Substitutions in a minibinder against a clostridial heterodisulfide reductase

The target was CoB--CoM heterodisulfide reductase from Clostridia, or possibly one domain of it.

Target sequence: MQYSYYPGCSLEATGVEYNLSTRAVAGALGLELVELPGWTCCGSSSAHAVNKDLALGLAAHNIALAQEQGRDLVVPCSACYTRLCKADHEMRHDPAEKARAERLAGFSYTGKIQIYSFLEIVKDRVGCDEVARAVRKPLTGLKVACYYGCLLVRPPEVRPFDRAEDPTSLDELAAALGAEPVPWCYKTTCCGAGLSLTRPEVVEQLVARILSAAREAGADALVTACPLCQNNLEMRRPAQEGIPVFYFTELMGLAFGLGEAPGWLKKHLVDPFPLLQRFSLVG

Starting binder sequence: MSEELLFRLLRGRPVSKEELEMVADLLYREYGDEDFYRRFQQAIKEGDQEKARRLAIDFLRRH

The predicted pose of the binder on its target:
């Protein structure tokens, strides 16, 4: 299967291990990810909150590139996924917004390109049975709290691939890798990454609640699909210690026995190696 | 207006030197990056629209 690939600015900077692990596990699953030539950041940082034309133009530009390439688009970052999906939804359903996007980006919108998260491709296009067949080193004994965040599954009319109130796609994937997803109430609670620079004290309280809830549920680690969430959950703590936060693709790489997977983990602010050694998942 | 010129540049379509100055001012207003602005202005002085385009693409990949 072949898809256009939109890594976004986070996967080329603070989330480089998510980019590396996504490409590696896609290859292991027989998925070809073809990077969009000339893509721009989706504006997921808040720098463009007041310039609505720039924000729409950035999203429309990336959609226009995907349209020109003629392949459906994979977007790993939840924030980028949300921005592109919202713009695409508006162009499909609002003729005035379609015309505005077409004028800004200089293209004719066709609506023929579907936008997927990478989690959605793995879960719905590959399937958990195929993922499980690729497992060489099951994550036996590892209890994980699956953290979807507030952007990946909402609103459901824009992103219908999972249940907005109690999503299960990460949980089912973690189980297919041999891990134990724990039930917990904070799957879709916002971590506050968008406020991280302006309201750090509020963000620290949100992160503390999420981490505490994961520990109370018995989780050894958190699993996420977004670099903004991963960085915020590890950075906005009193010390970079305690429960590590993995990208789901990193756990896939470990479970598939990919030799490069330990190298990805060195980028983490919270060192995951003591945990992984305890469960005999590295070494 | 200036936003339309930015995306015209990114797609490789002709923009005048005066229009490139408007793009430079837009990007400085929105991002405030002195090093990028200096390099972009130098490309404008050189009359090298493709260099300006690549500078903008590379910059917008990071921001």
């Amino acid at each position: 299967m072949q898809y256009s690939y939109y890594p976004g600015c986070s996967l080329e900077a603070t989330g480089v291990e998510y980019n590396l692990s996504t490409r590696a596990v896609a290859g292991a699953l027989g998925l070809e990810l073809v990077e969009l030539p000339g893509w721009t950041c989706c504006g997921s940082s808040s720098a463009h909150a007041v310039n609505k034309d720039l924000a729409l133009g950035l999203a429309a530009h990336n959609i226009a590139l995907a349209q020109e390439q003629g392949r459906d688009l994979v977007v790993p970052c939840s924030a980028c996924y949300t921005r592109l999906c919202k713009a695409d939804h508006e162009m499909r359903h609002d003729p005035a917004e379609k015309a505005r996007a077409e004028r800004l980006a200089g293209f004719s919108y066709t609506g023929k390109i579907q936008i997927y998260s990478f989690l959605e491709i793995v879960k719905d296009r590959v399937g958990c049975d195929e993922v499980a067949r690729a497992v060489r080193k099951p994550l036996t004994g590892l209890k994980v709290a699956c953290y979807y965040g507030c952007l990946l599954v909402r609103p459901p009319e824009v992103r219908p691939f999972d249940r907005a109130e109690d999503p299960t796609s990460l949980d089912e994937l973690a189980a297919a890798l041999g891990a134990e997803p724990v039930p917990w109430c904070y799957k879709t609670t916002c971590c506050g990454a968008g406020l991280s620079l302006t309201r750090p004290e509020v963000v620290e309280q949100l992160v503390a609640r999420i981490l505490s809830a994961a520990r109370e549920a018995g989780a050894d680690a958190l699993v996420t699909a977004c670099p903004l969430c991963q960085n915020n959950l590890e950075m906005r703590r009193p010390a970079q210690e305690g429960i590590p936060v993995f990208y789901f693709t990193e756990l896939m790489g470990l479970a598939f026995g990919l030799g490069e997977a330990p190298g990805w983990l060195k980028k983490h602010l919270v060192d995951p190696f003591p945990l992984l050694q305890r469960f005999s998942l590295v070494g | 207006m200036s936003e339309e010129l930015l995306f015209r540049l990114l797609r490789g379509r002709p923009v005048s030197k005066e229009e490139l100055e408007m793009v430079a001012d837009l990007l400085y207003r929105e991002y405030g990056d002195e090093d990028f602005y200096r390099r972009f202005q130098q490309a404008i002085k050189e009359g090298d629209q493709e260099k300006a385009r690549r500078l903008a693409i590379d910059f917008l990949r990071r921001h």

All structures and binding outcomes described here were predicted by computation rather than measured.

Trial 1. The starting binder received E to I at position 3 and K to R at position 45. In its first helix, E3 had hydrogen-bonded to target N51 and rested against D53 and L54, while K45 made no lasting contact. The variant ranked better and became the current lead, carrying both substitutions forward. I3 lay against target D53, L54 and L104, binder R11 gained a hydrogen bond to the backbone of target A105, and R45 stayed off the interface. Replacing a carboxylate near the acidic D53 with a hydrophobic group probably relieved repulsion and suited the leucines, although neither substitution was tested alone.

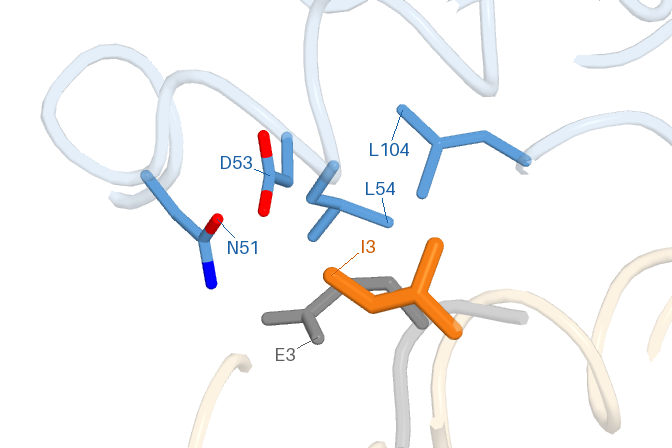
E to I at position 3 beside target N51, D53, L54 and L104, with the old side chain gray, the new one orange and target residues blue. These views use one predicted model apiece and draw its polar contacts as dashes; the text goes by what most predictions agree on, which may be fewer bonds.

Trial 2. Two first-helix substitutions were combined, L to R at position 6 and R to S at position 11. L6 had grazed target L54, and R11 had formed a salt bridge with E68 and a hydrogen bond to the A105 backbone. This pair was far inferior to the current lead by the score, and no reliable complex was predicted. Serine cannot replace the salt bridge, and arginine may have been unwelcome near a leucine, but the two effects could not be separated.

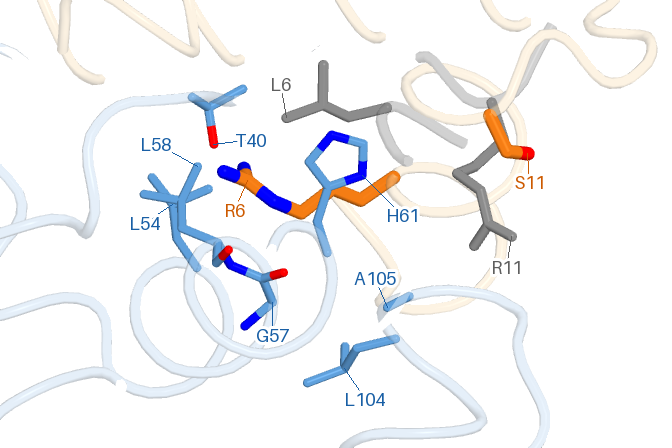
L to R at position 6 and R to S at position 11, overlaid on the earlier pose near target L54, H61 and A105.

Trial 3. The substitution was E to Y at position 4, where the first-helix glutamate had lain against target R103 and L104 and formed a salt bridge with R103. It was expected to reduce affinity. Y4 met target G106 instead. Binder R11 gained contacts with target H61 and L65, but binder Y31 left target H48, and binder R61 lost its salt bridges to E12 and E35. A neutral ring probably served the basic R103 less well than a carboxylate.

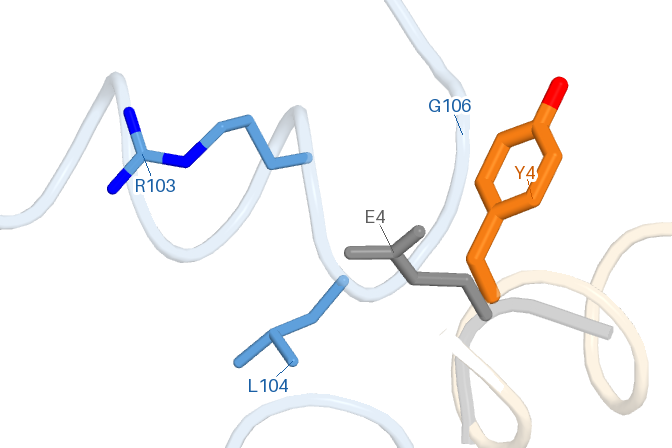
E to Y at position 4, with target R103, L104 and G106.

Trial 4. Y to F at position 31 accompanied R to Y at position 61. Y31, in the binder's second helix, had touched target H48 and L54. R61, in the fourth, had rested on target W39 and formed salt bridges with E12 and E35. The variant ranked far worse, and its placement on the target was uncertain. Removing a positive charge from beside acidic residues was a plausible cause, though loss of the Y31 hydroxyl could also have mattered.

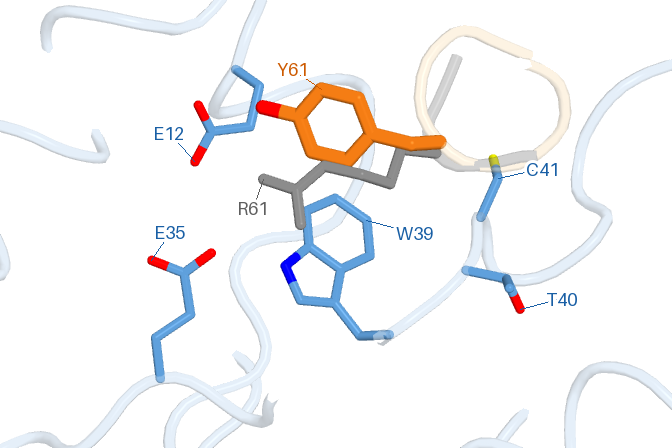
R to Y at position 61, with target E12, E35 and W39.

Trial 5. Binder L10, which had leaned on target H61 from the first helix, underwent the substitution L to S at position 10. This was expected to hurt binding greatly, and the model found no dependable bound arrangement. A small polar serine presumably could not supply the nonpolar surface that leucine presented to the histidine ring.

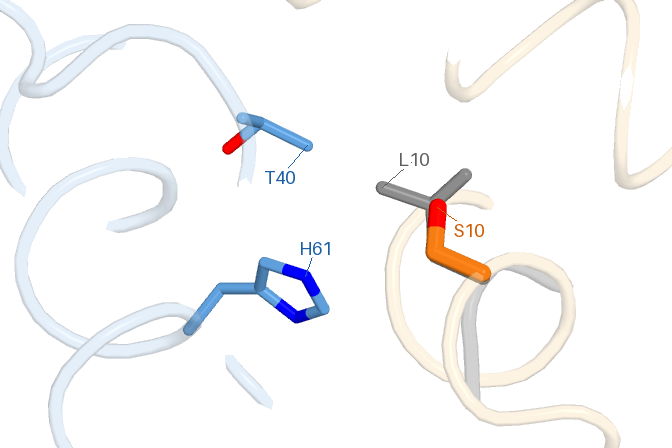
L to S at position 10, with target T40 and H61.

Trial 6. E to D at position 4 shortened the side chain that had touched target L104 and formed a salt bridge with R103. By the score, the result was inferior to the current lead. D4 only brushed those residues and made no salt bridge, although binder R11 gained hydrogen bonds to target H61 and the G106 backbone. Together with the tyrosine result, this suggested that the position needed both negative charge and glutamate's reach.

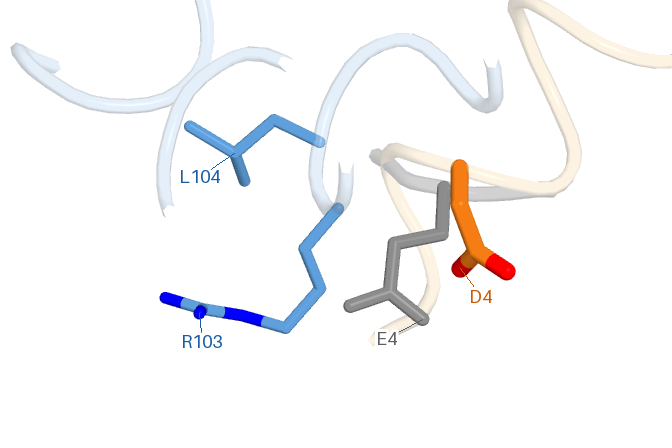
E to D at position 4, with target R103 and L104.

Trial 7. L to R at position 10 put a long, charged side chain in place of the leucine adjoining target H61. A large reduction in affinity was expected, and no trustworthy complex emerged. Since arginine is larger than leucine and serine smaller, lost hydrophobic character explained both results more simply than size did.

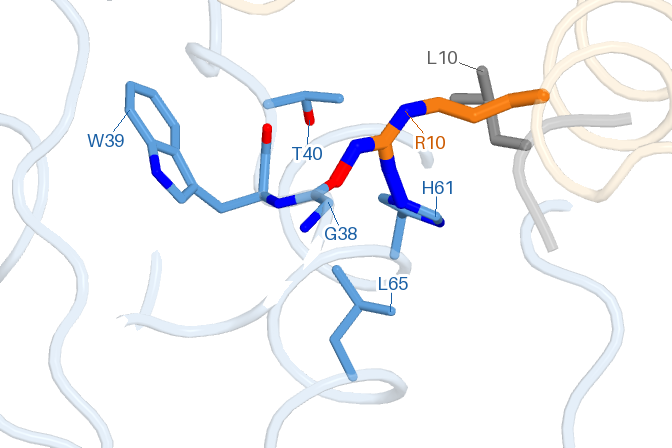
L to R at position 10, with target W39, T40, H61 and L65.

Trial 8. The leucine against target H61 was next exchanged for a neutral amide, L to Q at position 10. The design ranked far worse, again without a well-defined binding mode. Glutamine is uncharged and near leucine in size, which strengthened the inference that polarity was the problem, whether at the interface or within the binder's own fold.

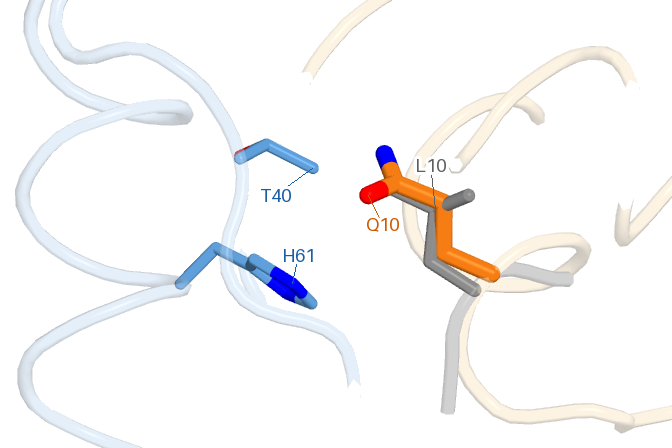
L to Q at position 10, with target T40 and H61.

Trial 9. F to T at position 7 was paired with R to K at position 61. The first-helix F7 had covered target L54, G57, L58, H61 and A105, while binder R61 had touched W39 and formed salt bridges with E12 and E35. The variant ranked about the same, and the current lead was retained. T7 touched target A105 and hydrogen-bonded to the L104 backbone, and K61 kept W39 without the salt bridges. Binder R11 gained contacts with target H61 and L65, while binder Y31 left H48. The new contacts may have offset the losses, and lysine preserved the positive charge.

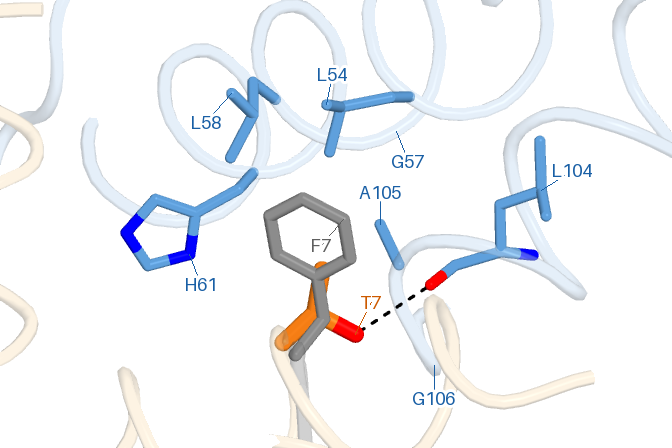
F to T at position 7, with target L54, G57, L58, H61, L104 and A105.

Trial 10. I to A at position 57 trimmed a fourth-helix side chain that had rested on target G38. The substitution was expected to enhance affinity, and the variant became the current lead. A57 made no persistent contact with the target, and binder F7 no longer touched target L54. These losses did not explain the gain, though alanine may have eased crowding or favored the helix.

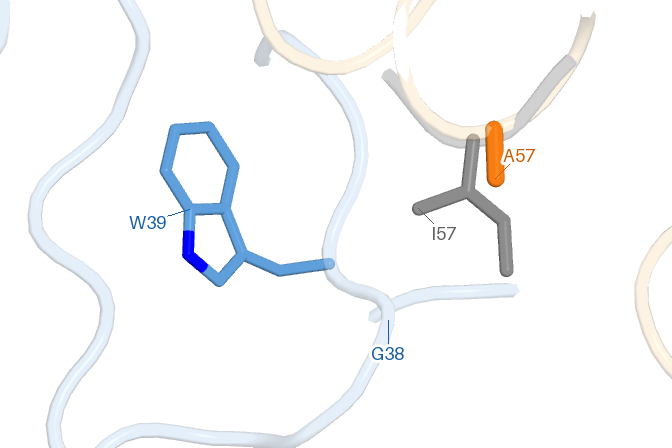
I to A at position 57, with target G38 and W39.

Trial 11. The substitutions were L to Q at position 6 and E to F at position 30. Binder L6 had lightly touched target L54, and E30, in the second helix, had lain against N51 and L54 and hydrogen-bonded to N51. The combination proved far inferior by the score, and the binder could not be placed reliably. Phenylalanine's ring cannot make that hydrogen bond, and glutamine added polarity near L54, so either might have been responsible.

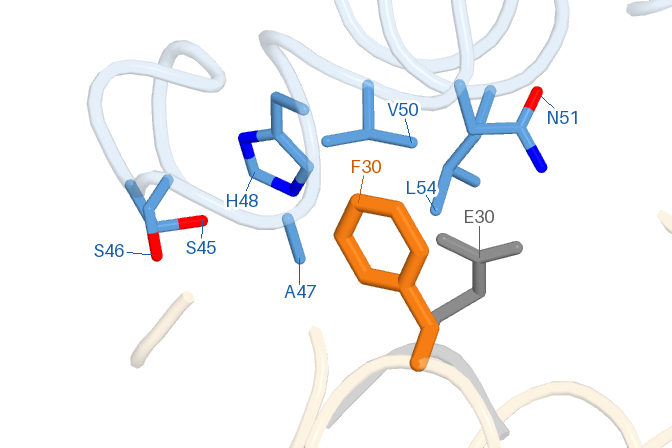
E to F at position 30, overlaid on the earlier pose near target H48, N51 and L54.

Trial 12. L to A at position 5, in the first helix, came with L to I at position 55, in the fourth. Neither leucine had been in sustained contact with the target. The pair was expected to help, and both substitutions entered the current lead. The new residues also stayed off the interface, and binder Y31 lost contact with target L54. The contacts offered no explanation, leaving an effect on the binder's fold as one possibility.

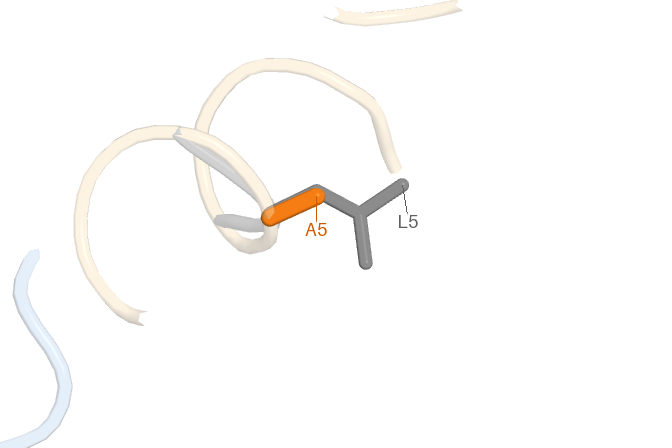
L to A at position 5, with no target residue near enough to be drawn.

Trial 13. L to T at position 26 was combined with R to Y at position 61. The second-helix L26 had just reached target N51, and binder R61 still engaged W39 and the acidic E12 and E35. This design ranked far worse than the current lead. T26 had no regular target partner, and binder Y31 regained L54. Y61 kept W39 and hydrogen-bonded to E12 but formed no salt bridges. The contrast with lysine suggested a preference for positive charge, although position 61 was never changed alone.

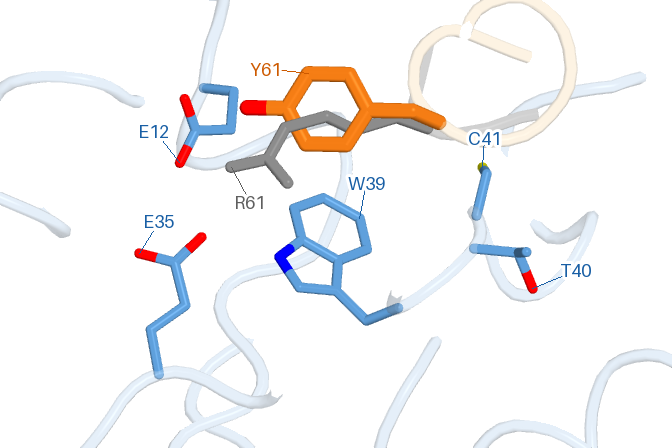
R to Y at position 61, with target E12, E35, W39 and C41.

Trial 14. L to Q at position 10 was joined by R to K at position 11. In the current lead, L10 had only skimmed target T40 and H61, and R11 had formed the salt bridge with E68. Affinity was expected to fall sharply. Q10 remained marginally against H61, while K11 left E68 to touch G106 and hydrogen-bond to the A105 backbone. Binder E4 lost target L104, and binder Y31 regained L54. Glutamine alone had been very unfavorable in an earlier lead, so lysine's share remained uncertain.

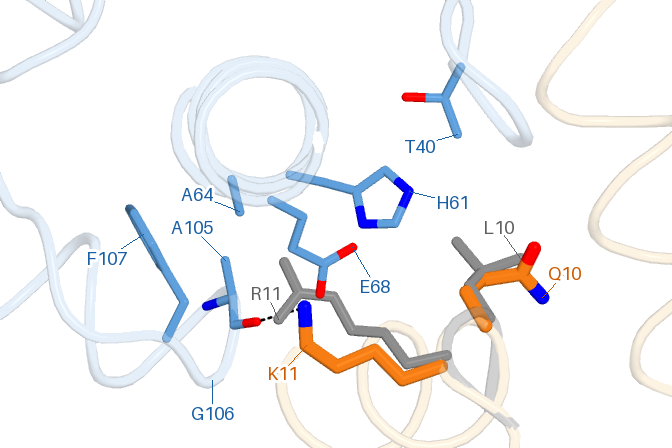
L to Q at position 10 and R to K at position 11, with target T40, H61, E68, A105 and G106.

Trial 15. R to T at position 11 replaced only the arginine paired with target E68. The variant ranked worse. T11 made just a glancing contact with target H61, and the short, neutral side chain probably cost the design its attraction to E68.

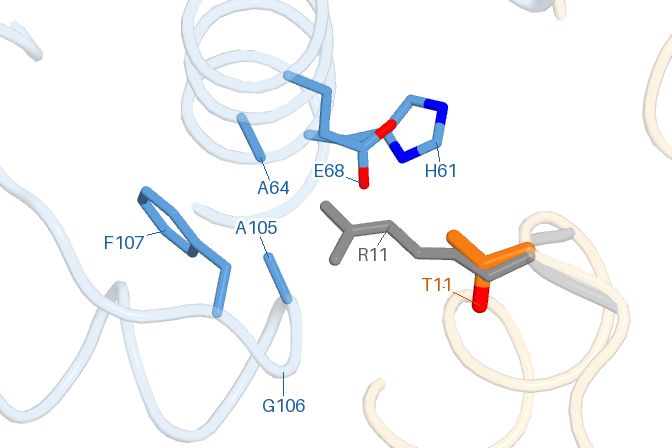
R to T at position 11, with target H61, A64, E68 and A105.

The best design overall came from trial 12. It carried I3, A5, R45, I55 and A57, ranked far better than the starting binder, and had a confidently predicted interface.

Final binder sequence: MSIEALFRLLRGRPVSKEELEMVADLLYREYGDEDFYRRFQQAIREGDQEKARRIAADFLRRH

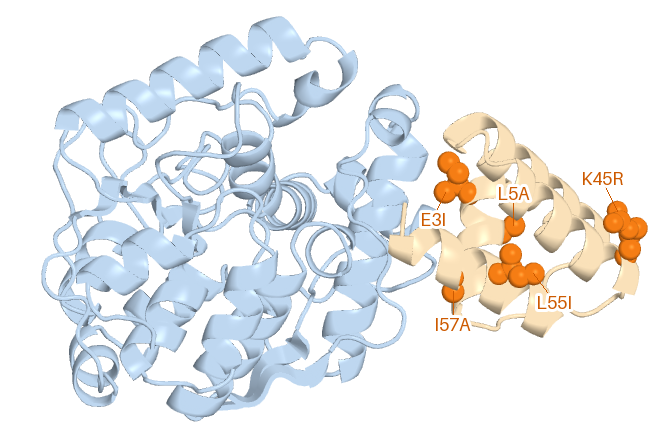
The final complex, with the target pale blue, the binder pale orange and side chains that differ from the start as orange spheres.

For this target, the predictions favored a first helix combining hydrophobic contacts with well-placed charges. They favored isoleucine over glutamate at binder position 3, near target D53, L54 and L104, though only in a paired substitution. Single substitutions supported glutamate at 4 for target R103, leucine at 10 near target H61, and arginine at 11 for target E68. Binder F7 covered target G57, L58, H61 and A105, but threonine was tolerated there alongside K61.

Elsewhere, the predictions favored alanine over isoleucine at binder position 57. Less directly, they supported a basic residue at 61, facing target E12, E35 and W39, and a hydrogen-bonding residue at 30 for target N51. Binder R13 bonded to the target G106 backbone, and binder L60 touched T40 and made a backbone hydrogen bond with C41, but neither was varied. The predictions argued most clearly against polar residues at binder position 10, aspartate or tyrosine at 4, and threonine at 11. On the weaker evidence of paired substitutions, they also discouraged polar residues at 6, phenylalanine at 30 and tyrosine at 61.